User: The target is thioredoxin H-type 1-like from Nelumbo nucifera: MQFSLQMGHVNSCSSEKYWNQYVKGSQKPVLVYFYLSYSGRSEQFYTDVADLARKHPNVNFFKVDVELLKSIAKAYDVNGTACVLLMPNENKELVVRGKFSKMDKEELEKFLKSHL

The starting antibody Fv, numbered sequentially along each chain, is: VH: QVQLQQPGSELVRPGASVKLSCKASGYDITEYEMHWVKQRPGQGLEWIGNIEPEDGDTNYNEKFKRKATLTVDTSSNTAYMELSSLTSEDSAVYFCTVSLGKYWGQGTSVTVSS VL: DVVMTQTPLSLPVSLGDQASISCRSSQSIVNIFGDTMLHWYLQKPGQSPKLLIYKVSNRNSGVPDRFSGSGSGTDFTLKISRVEAEDLGVYFCSQSGELPSTFGGGTKLEIK

Modelled complex:
């Protein structure tokens, strides 16, 4: 089944094909939530990330299971729960603008706003 | 690489308590939630509970809430499970495991004998 | 609690046969991320369980490709395309989508 990118939601990225097409193909800022599917702390923080996605429809939010897509997580030096903010440069290529590993909603929103 | 070391066996008396260890090596214990699983001879597996090593937060299977106490000593990279008020029904192998069971300890065989 | 029902309880096979093991959950085992948290383990006598398949269909590192997992909703299957002697033992499914995590009763794979 094919899916569409939904604004105001955290979109699931479960494959390298999806990553290349929708994450790297984004023309908007991208926040990627890397999570551990067996982690209660990742589950708790996910609700905060989802709330921020609703508040910031100008940013494309994605979630990535670190264990499922290890090569992508490794490419961004992510070993556990973290957020990575990607932004288009002048050549419309997404580049890392920052990484955020604190599990604090207010601090994550400050981080996001400071780069938008 | 990632290893979870458990003592092989413990012989204990009814009514006593025992504290089982699970020493992590090859990774920092705070990287994964630690889970504990019970297996009685010839029987299936029962999830006892888990602990988040970073803050000590726990979830228990209701069956074990008054039996088991989970702790972690991050400075020694070791998780513990204390079993209290032991009876013969507590005689079993107890495993520690992390990462969806990607890594398991070898199990500690607890025998409760008068 | 989510009940995990495995069938069959015993599965006698000849080497080279295909084997199929069923696991059914009493309710949804999808977590907050939308992941279906169904896993398969093999336990050989005197050993710890070993993870074969996680999240329905993802093979753990080092697991031969003759093992495959499938399923959706509450019905799940583990298949072994050609059984080898090293595959003998007790297979468990488990769920971690709902606390407490629960295990199936096991399926003993043995040579007939």
């Amino acid at each position: 089944m094919q899916f569409s990118l939904q604004m105001g939601h955290v979109n699931s990225c479960s494959s390298e094909k999806y990553w290349n097409q929708y994450v790297k193909g984004s023309q908007k800022p991208v926040l990627v939530y890397f999570y551990l599917s067996y982690s209660g702390r990742s589950e708790q923080f996910y609700t905060d990330v989802a709330d921020l996605a609703r508040k910031h429809p100008n940013v494309n939010f994605f979630k990535v299971d670190v264990e499922l897509l290890k090569s992508i997580a490794k490419a961004y030096d992510v070993n556990g729960t973290a957020c990575v903010l990607l932004m288009p440069n002048e050549n419309k290529e997404l580049v890392v603008r920052g990484k955020f590993s604190k599990m604090d909603k207010e601090e994550l929103e400050k981080f996001l706003k400071s780069h938008l | 690489q990632v290893q979870l070391q458990q003592p092989g066996s413990e012989l204990v008396r009814p009514g006593a308590s025992v504290k089982l260890s699970c020493k992590a090596s090859g990774y920092d214990i705070t990287e994964y939630e630690m889970h504990w699983v019970k297996q009685r001879p010839g029987q299936g597996l029962e999830w006892i509970g888990n602990i988040e090593p970073e803050d000590g937060d726990t979830n228990y299977n209701e069956k074990f809430k008054r039996k088991a106490t989970l702790t972690v000593d991050t400075s020694s990279n070791t998780a513990y499970m204390e079993l209290s008020s032991l009876t013969s029904e507590d005689s079993a192998v107890y495993f520690c495991t992390v990462s969806l069971g990607k890594y398991w300890g070898q199990g500690t065989s607890v025998t409760v004998s008068s | 609690d989510v009940v995990m029902t495995q069938t069959p309880l015993s599965l006698p096979v000849s080497l080279g046969d295909q084997a199929s093991i069923s696991c059914r959950s009493s309710q949804s085992i999808v977590n907050i991320f939308g992941d279906t948290m169904l896993h398969w383990y093999l336990q050989k006598p005197g050993q710890s369980p070993k993870l074969l398949i996680y999240k329905v269909s993802n093979r753990n590192s080092g697991v031969p490709d003759r093992f495959s997992g499938s399923g959706s909703g509450t019905d799940f299957t583990l298949k072994i395309s050609r059984v080898e002697a090293e595959d003998l033992g007790v297979y468990f499914c488990s769920q971690s989508g709902e606390l407490p995590s629960t295990f199936g009763g096991g399926t003993k794979l043995e040579i007939k």

Model: The structures and binding effects here are model predictions, and experiments might show otherwise.

User: The first mutant combines H:Y32I, H:E54W and L:K55R (H: is heavy chain, L: light, and target residues are unprefixed). H:Y32 rests against Y38, while H:E54 and L:K55 form salt bridges with R41 and D65, respectively. Would binding suffer?

Model: Yes, predicted binding suffers, so the starting design remains our reference. H:I32 still touches Y38 and L:R55 still pairs with D65, but H:W54 only lies against R41. Losing that charge pair may be the cost, though no swap is isolated.

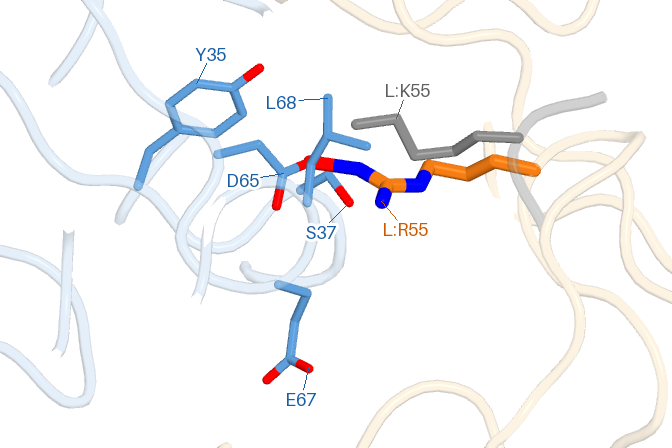
L:K55R, with the old side chain gray, the new one orange, and target Y35, S37, D65, E67 and L68 blue. Each close-up shows one of several predicted models, with close polar atoms joined by dashes; only those that persist from model to model count as bonds in the text.

User: L:D35 hydrogen-bonds to Y35 near the like-charged D65, and framework residue L:Y54 grazes E67 and L68. After L:D35S and L:Y54E, does the binder attach better?

Model: No, it is predicted to attach far less well, and no reliable binding arrangement emerges. Serine may be too short to reach Y35, and the glutamate may repel E67.

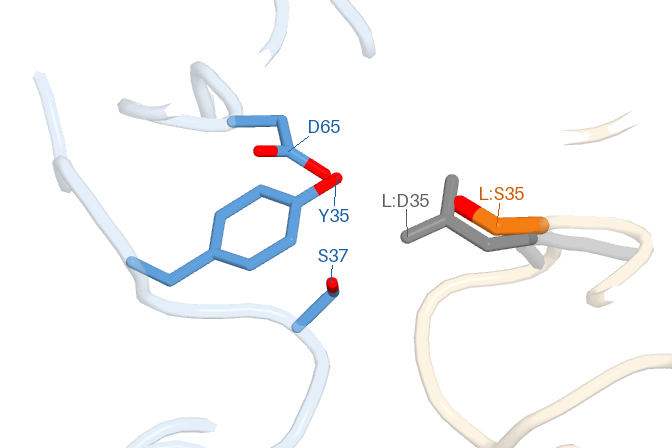
L:D35S beside target Y35, S37 and D65.

User: H:I29, in CDR-H1, makes no consistent target contact. Is H:I29R an upgrade?

Model: Yes, a large predicted upgrade, and it becomes the reference. The arginine forms a salt bridge with E67, hydrogen-bonds to Y38 and the N79 backbone, and lies against L36 and N79. Nearby, the H:D28 backbone bonds to N79, and H:E31 engages L36 and R41. A long, positive side chain apparently reaches polar partners that isoleucine cannot, anchoring the loop.

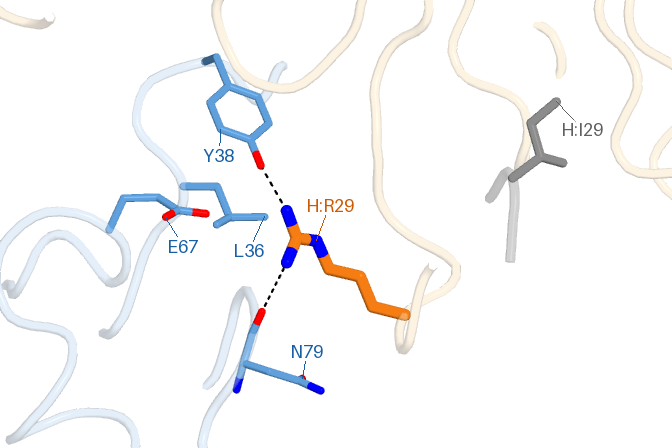
H:I29R with target L36, Y38, E67 and N79, the old binder overlaid on the new pose.

User: H:Y27 has no stable contact, and H:E33 hydrogen-bonds to the G40 backbone. Any binding benefit from H:Y27L with H:E33D?

Model: Yes, a predicted benefit, and both swaps join the reference. H:D33 keeps the G40 bond, H:E52 meets G40, and L:Y54 settles against L68, although L:N31 loses its S37 backbone bond and L:D35 its packing with Y35. The shorter acid may allow a closer fit, but either swap could be responsible.

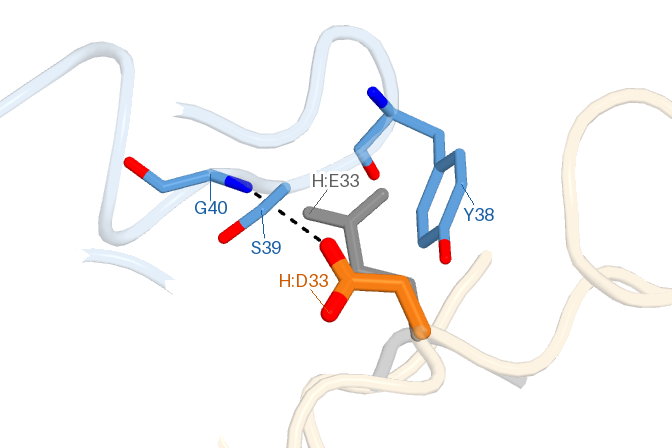
H:E33D beside target Y38, S39 and G40.

User: H:S99, in CDR-H3, touches Y38. L:F33, in CDR-L1, nestles among Y35, S42, E43, Y46 and K63, its backbone bonding to K63. Do H:S99N and L:F33E render the binder less effective?

Model: Yes, less effective in the model. H:N99 still touches Y38. L:E33 keeps the backbone bond but stops packing against S42 and K63, and L:I32 leaves Y46. A new salt bridge from L:D35 to K63 does not make up the difference. This partly aromatic patch probably prefers a ring to an acid beside E43, though H:S99N may contribute.

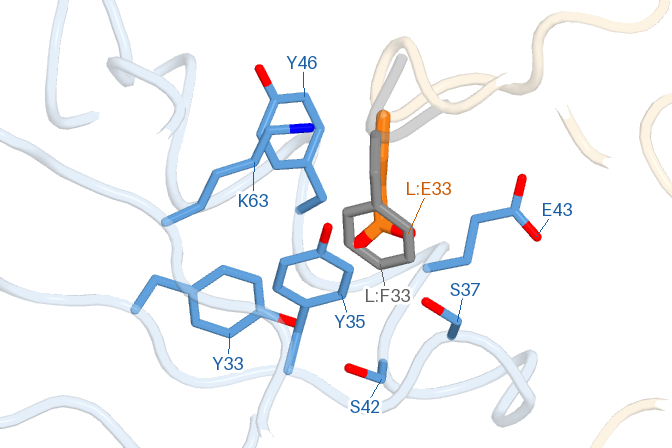
L:F33E among target Y35, S42, E43, Y46 and K63.

User: H:R29 holds L36, Y38, E67 and N79, H:D33 bonds to G40, and L:M37 touches S37. With H:R29Y, H:D33Y and L:M37L, is the binder stronger or weaker than the reference?

Model: Much weaker, as predicted, and it shifts on the target. H:Y33 finds contacts with Y38, S39 and E67, but H:Y29 and L:L37 have no lasting partners. Losing the arginine anchor is a plausible cause, perhaps compounded by the bulk of H:Y33.

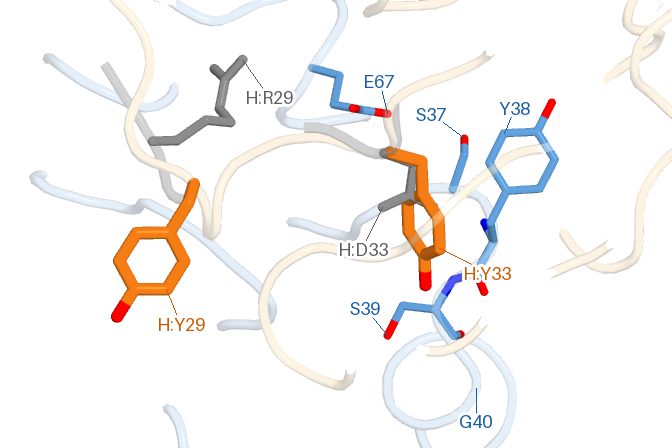
H:D33Y and H:R29Y with target S37, Y38, S39, G40 and E67, the old binder overlaid on the new pose.

User: H:D33 bonds to the G40 backbone, and L:D35 to Y35. If H:D33Q and L:D35N were made, would binding suffer?

Model: Yes, predicted binding suffers badly. There is no dependable structure, so contacts cannot explain it. Both swaps replace an acid with a neutral amide, which may accept those hydrogen bonds less strongly.

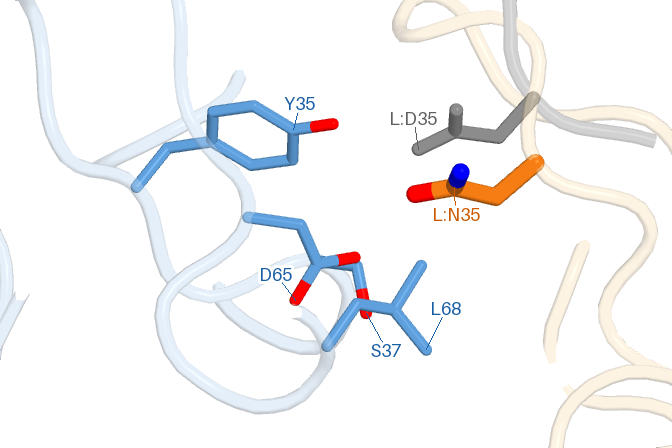
L:D35N beside target Y35, S37, D65 and L68.

User: H:T30 has no regular partner on the target. After H:T30D, does the binder attach better?

Model: No, it is computed to attach far less well. The aspartate finds no partner, and neighboring H:R29 loses L36, Y38 and E67, while H:K102 pairs with E67 instead. The swap seems to disturb the loop that positions the arginine.

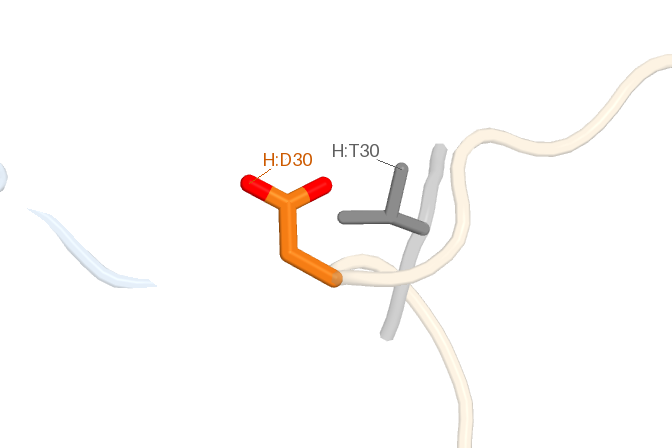
H:T30D, with no target residue near enough to draw.

User: H:T30, L:T36 in CDR-L1 and L:E98 in CDR-L3 all lack stable target contacts. Is combining H:T30D, L:T36I and L:E98R an upgrade?

Model: Yes, a predicted upgrade, and all three enter the reference. Here H:D30 forms a salt bridge with R41, H:E31 and H:D33 press against S39, and H:Y32 meets Y38. Neither new light-chain residue engages the target. Since H:T30D alone does harm, one or both presumably help indirectly, perhaps through loop positioning or reduced negative charge. The contacts do not show how.

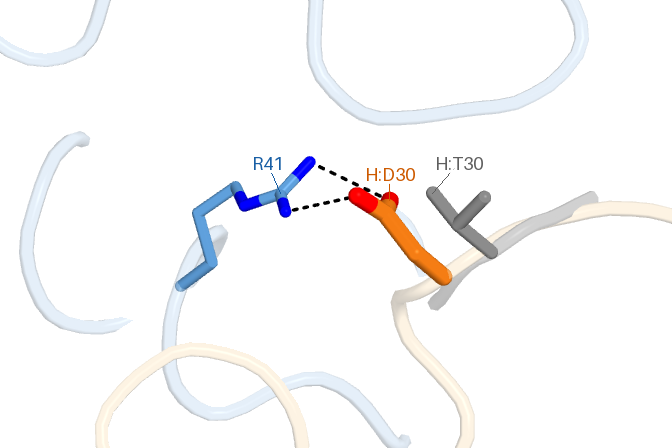
H:T30D beside target R41.

User: H:E31 touches L36, hydrogen-bonds to S39 and T81, and pairs with R41. L:F33 occupies the patch around Y35 and Y46. Any benefit from H:E31D with L:F33Y?

Model: None, the pair is a predicted liability. L:Y33 adds hydrogen bonds to S42 and the E43 backbone but loses the K63 backbone bond. H:D31 only skims L36, S39 and T81, and both H:R29 and H:D30 lose their salt bridges. Aspartate may be too short to hold this loop in place, although the tyrosine could share the blame.

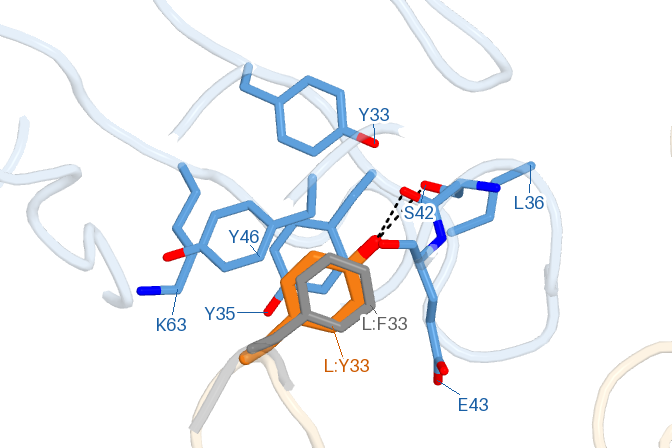
L:F33Y among target Y33, Y35, S42, E43, Y46 and K63.

User: H:R29 grips L36, Y38, E67 and N79, while H:K102, in CDR-H3, sits near the similarly positive K70. Do H:R29I and H:K102E render the binder less effective?

Model: Yes, far less effective by prediction. H:I29 makes no lasting contact, and its neighbors lose links to N79, R41 and L36. H:E102 merely exchanges one like-charged neighbor for another, E67. Both the missing anchor and that repulsion may matter.

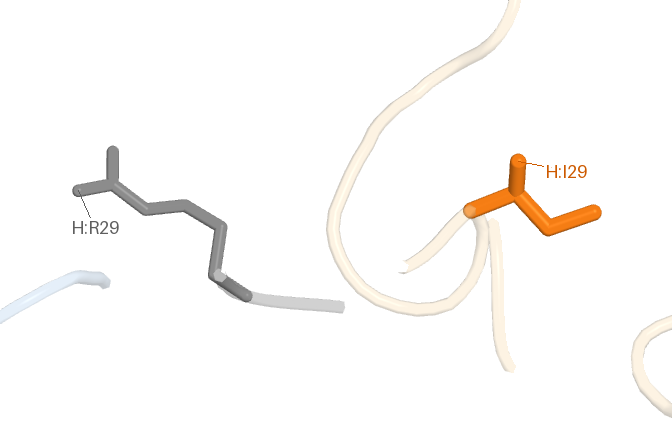
H:R29I, the old binder overlaid on the new pose, with no target residue near enough to draw.

User: H:D33 contacts S39 and G40, H:E52 in CDR-H2 touches G40, and L:D35 bonds to Y35. Is the H:D33L, H:E52I and L:D35N mutant stronger or weaker?

Model: It is expected to be much weaker, and cannot be placed on the target with confidence. Leucine's side chain cannot accept the G40 hydrogen bond, which may contribute. Every mutant so far that replaces L:D35 also lacks a reliable pose, though each carries other swaps.

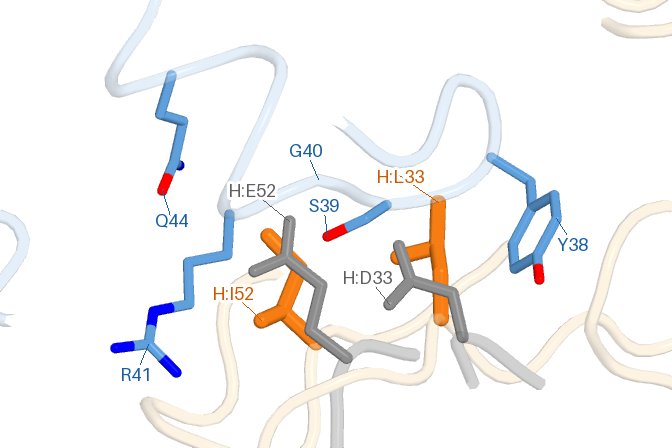
H:D33L and H:E52I near target Y38, S39, G40, R41 and Q44.

User: H:L27 and L:P100 have no consistent contacts, while H:R29 holds L36, Y38, E67 and N79. Would binding suffer with H:L27Y, H:R29I and L:P100R?

Model: Yes, modelled binding suffers greatly. None of the new residues engages the target, and CDR-H1 again loses links to N79, R41 and L36. This happens with H:K102 intact, pointing to loss of the arginine as the shared cause.

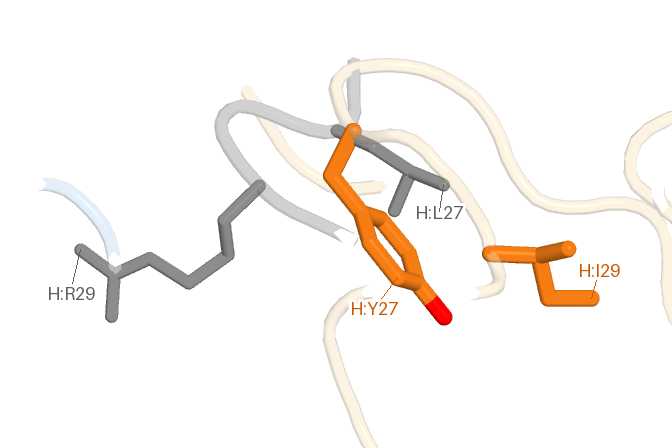
H:R29I and H:L27Y, the old binder overlaid on the new pose, with no target residue near enough to draw.

User: L:Y54 leans on L68. After L:Y54K, does the binder attach better?

Model: No, it is predicted to attach about as before, so the reference keeps its tyrosine. The lysine only brushes E67 and L68, suggesting that the ring's contact is dispensable.

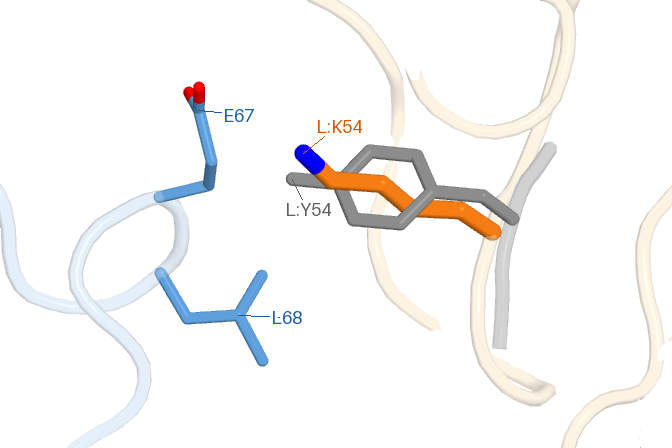
L:Y54K beside target E67 and L68.

User: Which design is best overall, and what does this target want?

Model: The best carries H:Y27L, H:I29R, H:T30D, H:E33D, L:T36I and L:E98R. It has a confidently modelled interface and is predicted to bind far better than the start.

Its sequence is: VH: QVQLQQPGSELVRPGASVKLSCKASGLDRDEYDMHWVKQRPGQGLEWIGNIEPEDGDTNYNEKFKRKATLTVDTSSNTAYMELSSLTSEDSAVYFCTVSLGKYWGQGTSVTVSS VL: DVVMTQTPLSLPVSLGDQASISCRSSQSIVNIFGDIMLHWYLQKPGQSPKLLIYKVSNRNSGVPDRFSGSGSGTDFTLKISRVEAEDLGVYFCSQSGRLPSTFGGGTKLEIK

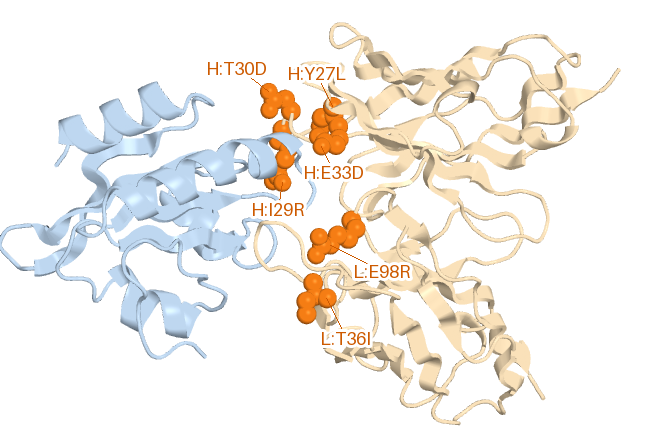
The final complex, target pale blue and binder pale orange, with side chains that differ from the start as orange spheres.

Above all, the predictions favor arginine at H:29, reaching E67, Y38 and N79. Beside it they favor acids facing S39, G40 and R41: glutamate at H:31 and H:54, and aspartate at H:33. Aspartate at H:30 is favored only alongside L:T36I and L:E98R. H:Y32, H:S99 and H:L100 supply packing around Y38.

On the light chain, they favor phenylalanine at L:33 against Y35 and Y46, aspartate at L:35 bonding to Y35, and a positive side chain at L:55 facing D65, while L:54 tolerates lysine. Most of these preferences are inferred from contacts and combined swaps.

The predictions argue against removing the arginine, shortening H:E31, replacing the hydrogen-bonding acids with amides or hydrophobic residues, and adding acids beside E43 or E67.